# Designing a minibinder against a PIN-family toxin

The site on this target, a putative PIN-family toxin component of a toxin-antitoxin system from Alphaproteobacteria, mixes aromatic rings with acidic and basic side chains. A binder has to cover the rings without burying the neighboring charges unpaired.

Target sequence: MLSLRKIRMKVVIDTNIFVGALQSYDGINRKILQCCFEGDIDPLMGDALYYEYESLLHRDYLFERSLFHAFEREDFLNDFLSLCQWVRVHYRWRPNLPDEGDNHIIELALAGGANKILTWNKKDFRGGDLTMRSLEILTPEDYLRKYSTGRV

Starting binder, 67 residues: MTEEERKKFEEFLKFLKEKQKEKGREFNYEEKYNVASDFEEAIGLKDPKLIRFFLRLKKSFEELANQ

A model of the two together, with the target as the first chain:
């Protein structure tokens, strides 16, 4: 068989990108999520990251200027989660999840075999062990510049 | 609650009851959290809507455990 399959990129998407996509109708964060819905990105999800997503979506002050009502934000989350590949990591009792540190995002990426983590906070992923794992840490801008069209 | 969620929840309750019978006592909320995770693994849960349902249930157990 000689058909070229489109290589789908397994990616962990940090919560600030998802939240940002719900704060602004038209922007870079939305473009990243559109790549997910179009099948260019296979987003991973795990228990700890899910709890972080849900926690932030319930902080109404983050969405005061959003065009989305709370019900619509829940529907959008459901649609996104339906795209995700679920990875069973951190699924046992963990009394102190989620709005701190990025270990659960790194562990999800490694357990799920992701090549990339997308985040606006690259400095939070400064640990040396990431360089040995071929795990690329990108902002949404970095990703779109490097992988979106790729032509002169 | 969807009908599918209700059916899976009833299956979970039976699983929990059996585990408590084996232990000889009722479980606290931390133990119920872990039994829910064991149930998800035992049935090979893959449906994202059901996974989300059980994550919310486990969050409720966590909140109750921290009272």
């Amino acid at each position: 068989m000689l058909s070229l399959r489109k290589i789908r990129m397994k990616v962990v998407i940090d919560t600030n990108i998802f939240v940002g996509a719900l704060q602004s109708y038209d922007g870079i964060n939305r473009k990243i999520l559109q790549c997910c819905f179009e099948g260019d990105i296979d987003p991973l999800m795990g228990d700890a990251l899910y709890y972080e997503y849900e926690s932030l979506l319930h902080r109404d002050y983050l969405f005061e200027r959003s065009l989305f009502h709370a019900f619509e934000r829940e529907d959008f989350l459901n649609d996104f989660l339906s795209l995700c590949q679920w990875v069973r990591v951190h699924y046992r009792w963990r009394p102190n999840l989620p709005d701190e540190g990025d270990n659960h995002i790194i562990e999800l990426a490694l357990a799920g075999g992701a090549n990339k983590i997308l985040t606006w906070n690259k400095k939070d992923f400064r640990g040396g062990d990431l360089t040995m794992r071929s795990l690329e840490i990108l902002t949404p801008e970095d990703y779109l510049r490097k992988y979106s069209t790729g032509r002169v | 609650m969807t009908e599918e969620e209700r059916k899976k929840f009833e299956e979970f309750l039976k699983f929990l009851k059996e585990k408590q019978k084996e232990k000889g006592r009722e479980f606290n909320y931390e133990e119920k959290y872990n039994v829910a995770s064991d149930f998800e693994e035992a049935i090979g849960l893959k449906d994202p809507k059901l996974i989300r349902f059980f994550l919310r249930l486990k969050k409720s157990f966590e909140e109750l455990a921290n009272q």

All structures and binding effects here are computed, not measured. Each candidate is made by mutating the current lead, the best binder so far.

## 1. Ile51Leu + Leu55Phe

With Ile51Leu + Leu55Phe in place, the binder is predicted to fall far behind the starting design, which remains the current lead. Both original helix 3 residues rest against target Trp86, and Leu55 also meets target Asp47, Tyr50 and Tyr51. The candidate has no reliable pose, so crowding by phenylalanine is only a guess.

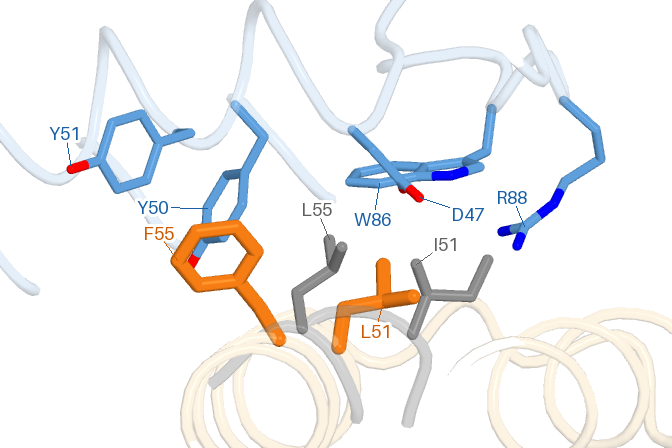
Ile51Leu + Leu55Phe near target Tyr50, Tyr51 and Trp86, with old side chains gray, new ones orange and target residues blue. Each close-up shows one of several predicted models, with close polar atoms joined by dashes; a bond that most other predictions lack is treated as absent in the text.

## 2. Glu30Trp + Glu62Ile

For Glu30Trp + Glu62Ile, the computed verdict is a much improved binder, which becomes the current lead. Both glutamates lie against target Trp93; Trp30 keeps that contact, while Ile62 only grazes target Tyr51. The pose shifts, adding hydrogen bonds from binder Tyr33 to target Asp47 and, through backbone, from binder Lys59 to target Tyr51. This rearrangement may explain the gain, but neither mutation can be credited alone.

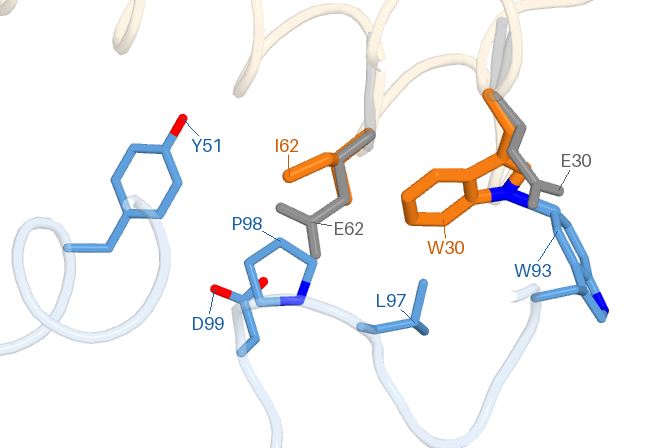
Glu30Trp + Glu62Ile near target Tyr51 and Trp93, with the old binder overlaid on the new pose.

## 3. Tyr33Gln

Tyr33Gln seems to hurt predicted binding badly and is dropped. On helix 2, the tyrosine hydrogen-bonds to target Asp47 and leans on target Tyr91, whereas glutamine merely brushes Tyr91. The ring probably supplies both reach and packing surface.

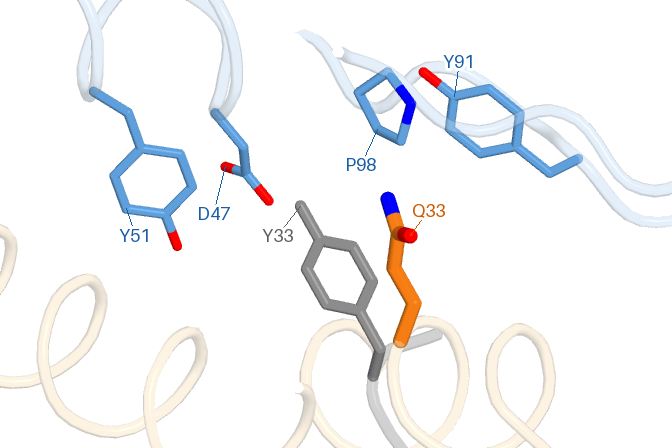
Tyr33Gln beside target Asp47 and Tyr91.

## 4. Trp30Met + Lys58Arg

Carrying Trp30Met + Lys58Arg, the modelled complex appears far less stable than the current lead's. Methionine loses most of the contact with target Trp93. Arginine keeps lysine's salt bridge to target Asp47 but lies near target Arg88, where repulsion may contribute to the loss.

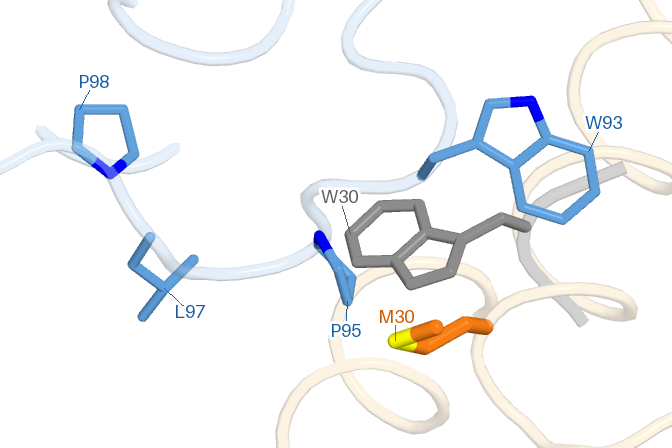
Trp30Met beside target Trp93 and Pro95.

## 5. Arg52Ile + Lys58His

With Arg52Ile + Lys58His, the binder is predicted to underperform the current lead severely. Binder Arg52 hydrogen-bonds to target Tyr50 and Asn78 and pairs with target Glu74, while binder Lys58 pairs with target Asp47. The candidate cannot be placed reliably, plausibly because isoleucine and a mostly neutral histidine replace two cations facing acids.

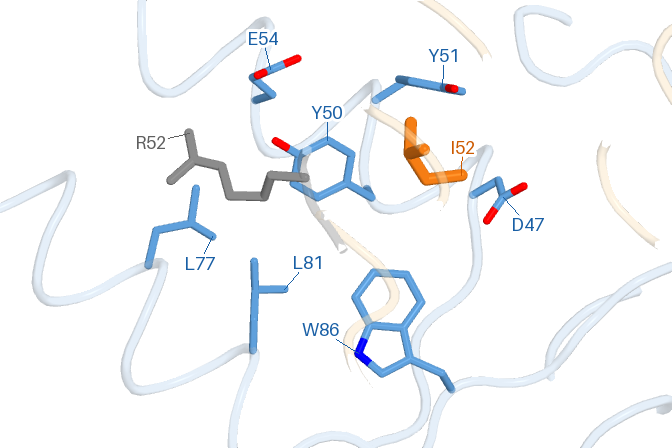
Arg52Ile near target Tyr50 and Leu81, with the candidate overlaid on the earlier pose.

## 6. Leu55Met

The prediction for Leu55Met is an improved binder, and it becomes the current lead. Methionine keeps leucine's contacts with target Asp47, Tyr50, Tyr51 and Trp86, and binder Pro48 gains packing against target Leu81. A flexible, unbranched chain may settle better among these rings.

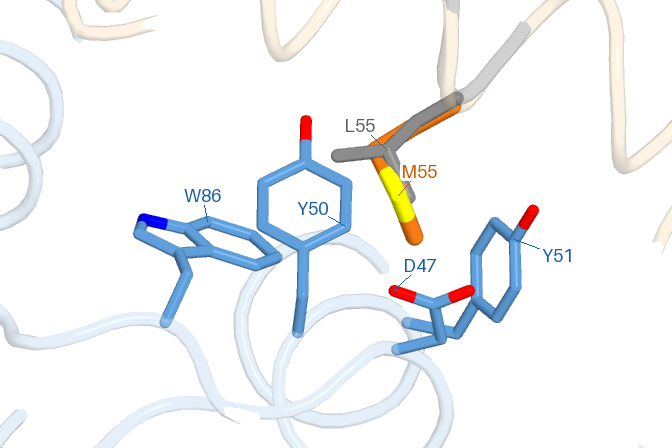
Leu55Met among target Asp47, Tyr50, Tyr51 and Trp86.

## 7. Trp30Glu + Glu40Gln

Trp30Glu + Glu40Gln seems to help predicted binding, and both mutations are carried forward. Position 30 reverts to glutamate and lets go of target Trp93. Binder Glu40 pairs with target Arg88 but sits near target Asp47, whereas Gln40 makes no lasting contact. Binder Ser37 now rests against that arginine. Relief of repulsion between acids may outweigh the lost contacts, though neither mutation is tested alone.

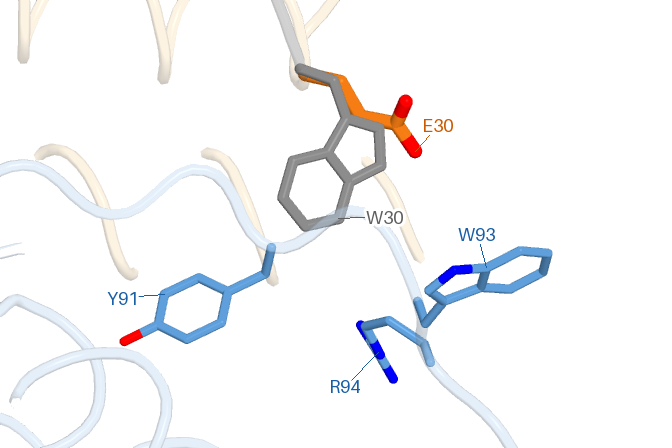
Trp30Glu near target Tyr91, Trp93 and Arg94.

## 8. Asn34His + Lys58Tyr

With Asn34His + Lys58Tyr, the computed complex looks much less stable than the current lead's. Binder position 34 trades a glancing contact with target Arg88 for packing on target Trp93. Tyr58 only skims target Asp47 and Tyr51, making the lost lysine salt bridge a plausible cause.

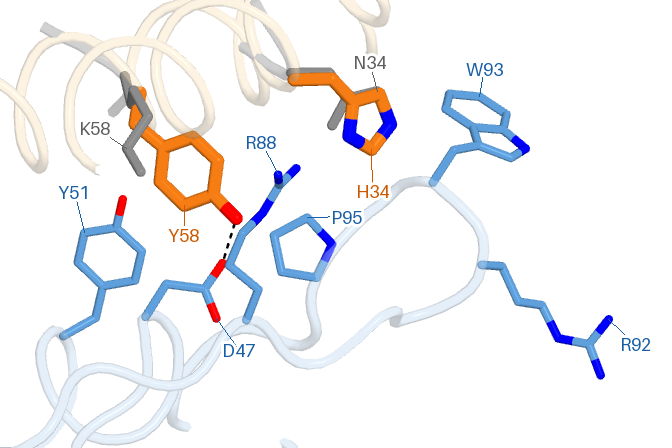
Asn34His + Lys58Tyr near target Asp47, Tyr51 and Trp93.

## 9. Ser37Glu + Pro48Ala

With Ser37Glu + Pro48Ala in place, the binder is expected to underperform the current lead. Glu37 gains a salt bridge to target Arg88 but approaches target Asp47. On helix 3, proline covers target Asn78, Leu81 and Ser82, while alanine reaches only Asn78. Either repulsion or thinner packing could be responsible.

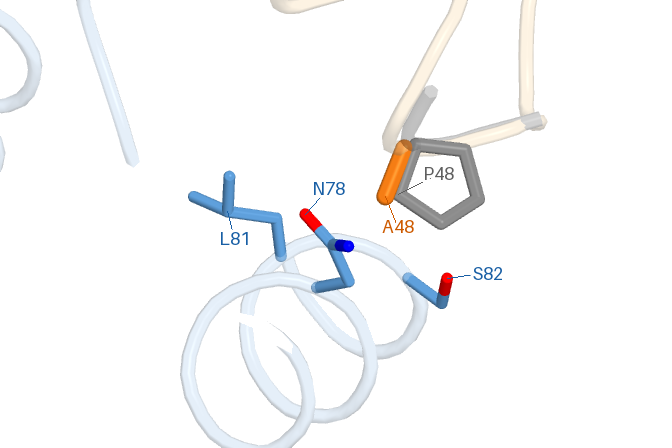
Pro48Ala beside target Asn78, Leu81 and Ser82.

## 10. Ser37Asp

For Ser37Asp, the computed verdict is an impaired binder. Serine's packing on target Arg88 gives way to a salt bridge, but binder Glu41 loses its own bridge to that arginine, and Asp37 sits near target Asp47. The mutation apparently swaps one ion pair for another while adding repulsion.

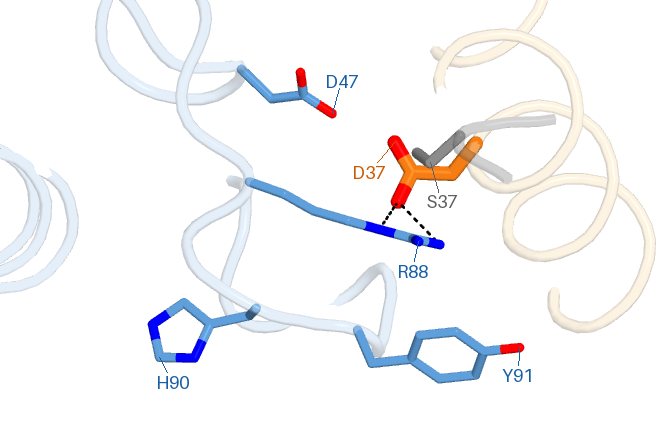
Ser37Asp near target Asp47 and Arg88.

## 11. Pro48His + Lys59Arg

Pro48His + Lys59Arg seems to hurt modelled binding. Histidine keeps proline's contact with target Asn78 but loses Leu81 and Ser82. Arg59 retains lysine's hold on target Tyr51 and adds a salt bridge to target Glu54, which may be too little to repay the lost packing.

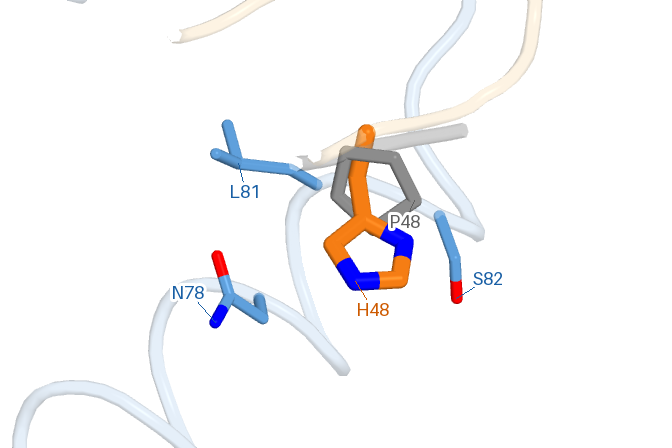
Pro48His beside target Asn78, Leu81 and Ser82.

## 12. Ser37Asp + Met55Gln

Carrying Ser37Asp + Met55Gln, the modelled complex appears far less stable than the current lead's. Asp37 again sits by target Arg88 and Asp47. Gln55 replaces packing on target Asp47 and Tyr51 with hydrogen bonds. The drop exceeds that of Ser37Asp alone, suggesting that a polar amide suits this aromatic pocket poorly.

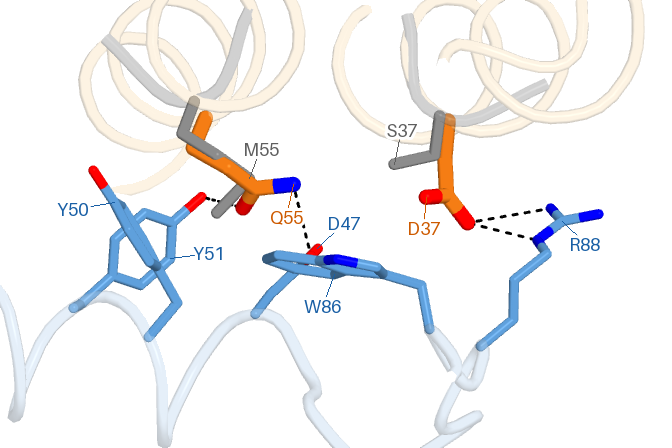
Ser37Asp + Met55Gln near target Asp47, Tyr51 and Arg88.

## 13. Gln40Pro + Met55Ala

With Gln40Pro + Met55Ala, the binder is predicted to trail the current lead by a wide margin. Alanine still touches target Tyr50 and Trp86 but no longer packs against Asp47 or Tyr51. Neither residue at binder position 40 makes steady contact, although proline could distort helix 2.

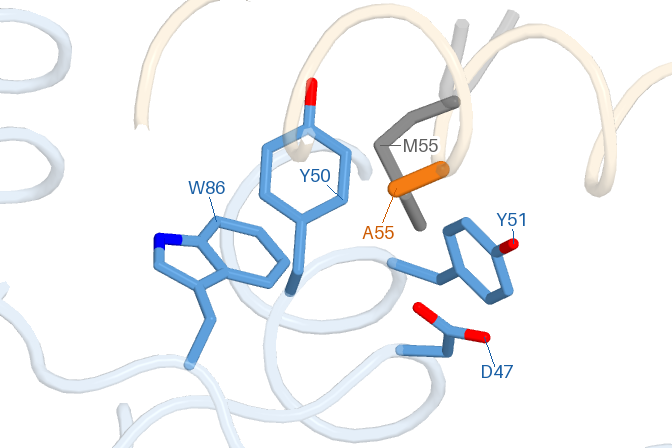
Met55Ala among target Tyr50, Tyr51 and Trp86.

## 14. Pro48Val + Met55Asp

The prediction for Pro48Val + Met55Asp is a severely impaired binder. Two packing residues of helix 3 change together, and no trustworthy pose emerges. A carboxylate in methionine's place would probably be costly to bury, especially beside target Asp47.

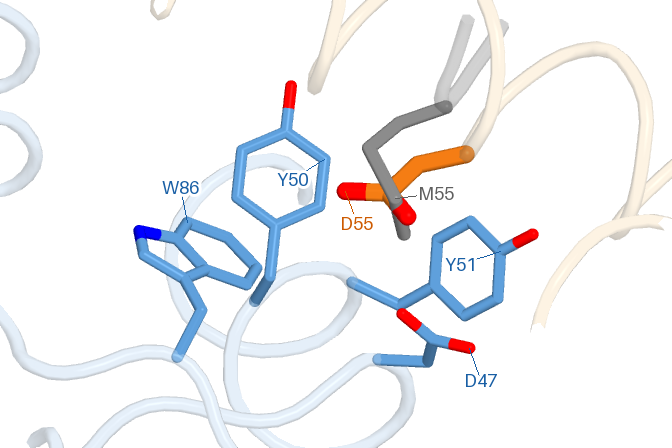
Met55Asp near target Asp47, Tyr50 and Trp86.

## 15. Met55Tyr

Met55Tyr seems to hurt predicted binding greatly. Tyrosine keeps methionine's partners and adds a hydrogen bond to target Asp47, yet binder Ser37 and Pro48 lose their packing on target Arg88 and Ser82, respectively. The rigid ring may be pushing neighboring parts of the interface apart.

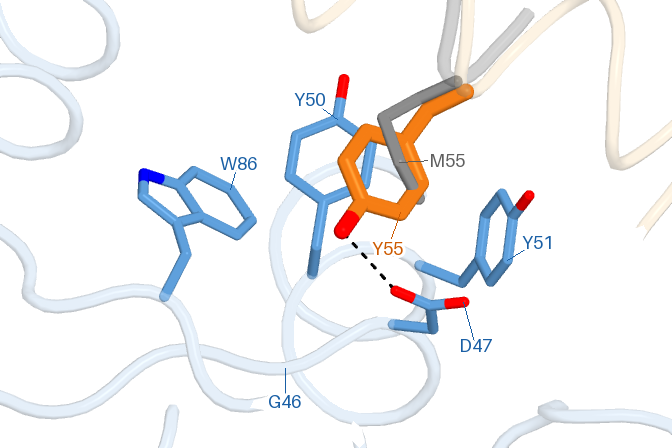
Met55Tyr among target Asp47, Tyr50, Tyr51 and Trp86.

## 16. Asp38Glu

Carrying Asp38Glu, the computed complex appears about as stable as that of the current lead, which is retained. Aspartate on helix 2 forms a salt bridge with target Arg88, while glutamate hardly touches it. This ion pair probably contributes little.

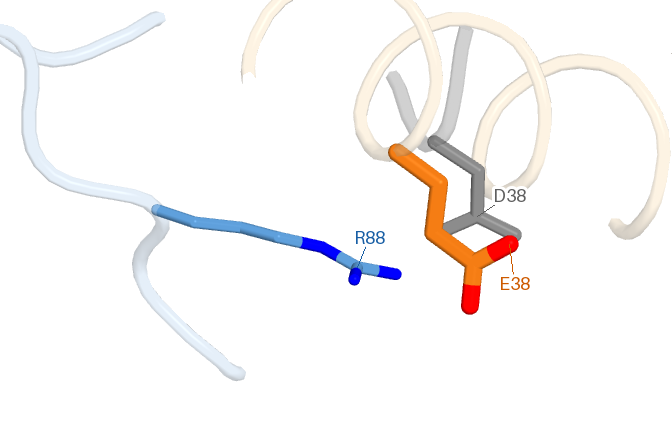
Asp38Glu beside target Arg88.

## 17. Asp38Pro + Lys58Ile

With Asp38Pro + Lys58Ile in place, the binder is predicted to fall far short of the current lead. The side chains that pair with target Arg88 and Asp47 are both gone, and the pose is uncertain. Since the first bridge seems dispensable, helix distortion by proline or loss of the lysine is the likelier cause.

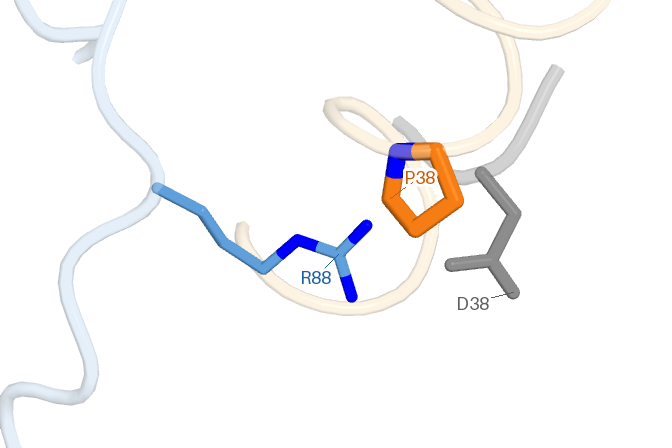
Asp38Pro beside target Arg88.

## 18. Asn34Asp

For Asn34Asp, the computed verdict is a roughly equivalent binder, so the current lead stands. Asparagine grazes target Arg88, whereas aspartate forms a salt bridge with target Arg94. The cost of stripping water from the charges may cancel their attraction.

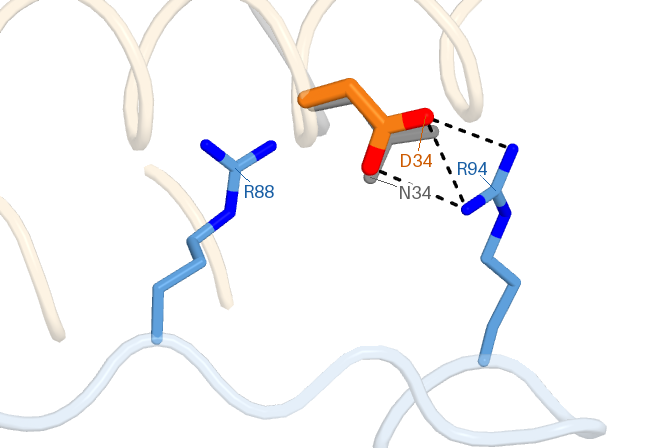
Asn34Asp near target Arg88 and Arg94.

## The resulting design

The best design is candidate 7, predicted to bind far better than the start. It carries Glu40Gln + Leu55Met + Glu62Ile, with position 30 back at glutamate.

Final sequence: MTEEERKKFEEFLKFLKEKQKEKGREFNYEEKYNVASDFQEAIGLKDPKLIRFFMRLKKSFIELANQ

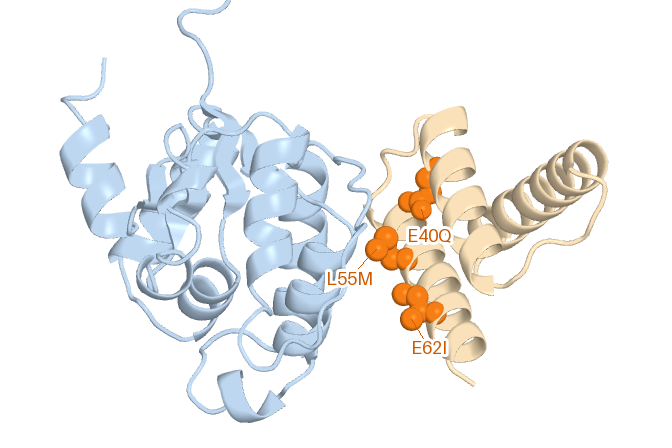
The final complex, with the target pale blue, the binder pale orange and side chains that differ from the start as orange spheres.

## What this target wants

The predictions favor an interface built on binder helix 3, with a flexible, nonpolar methionine at position 55 among target Tyr50, Tyr51 and Trp86. Leucine serves less well, and every candidate with an aromatic, polar or very small residue there fares far worse. They also favor keeping binder Pro48 and Ile51 for packing, and Arg52 and Lys58 opposite target Glu74 and Asp47, although that evidence comes from paired mutations.

On helix 2, the predictions favor tyrosine at position 33 to reach target Asp47, and neutral residues at 37 and perhaps 40. They argue against acids that approach target Asp47 while pairing with target Arg88, and against giving up close packing for an extra salt bridge or hydrogen bond.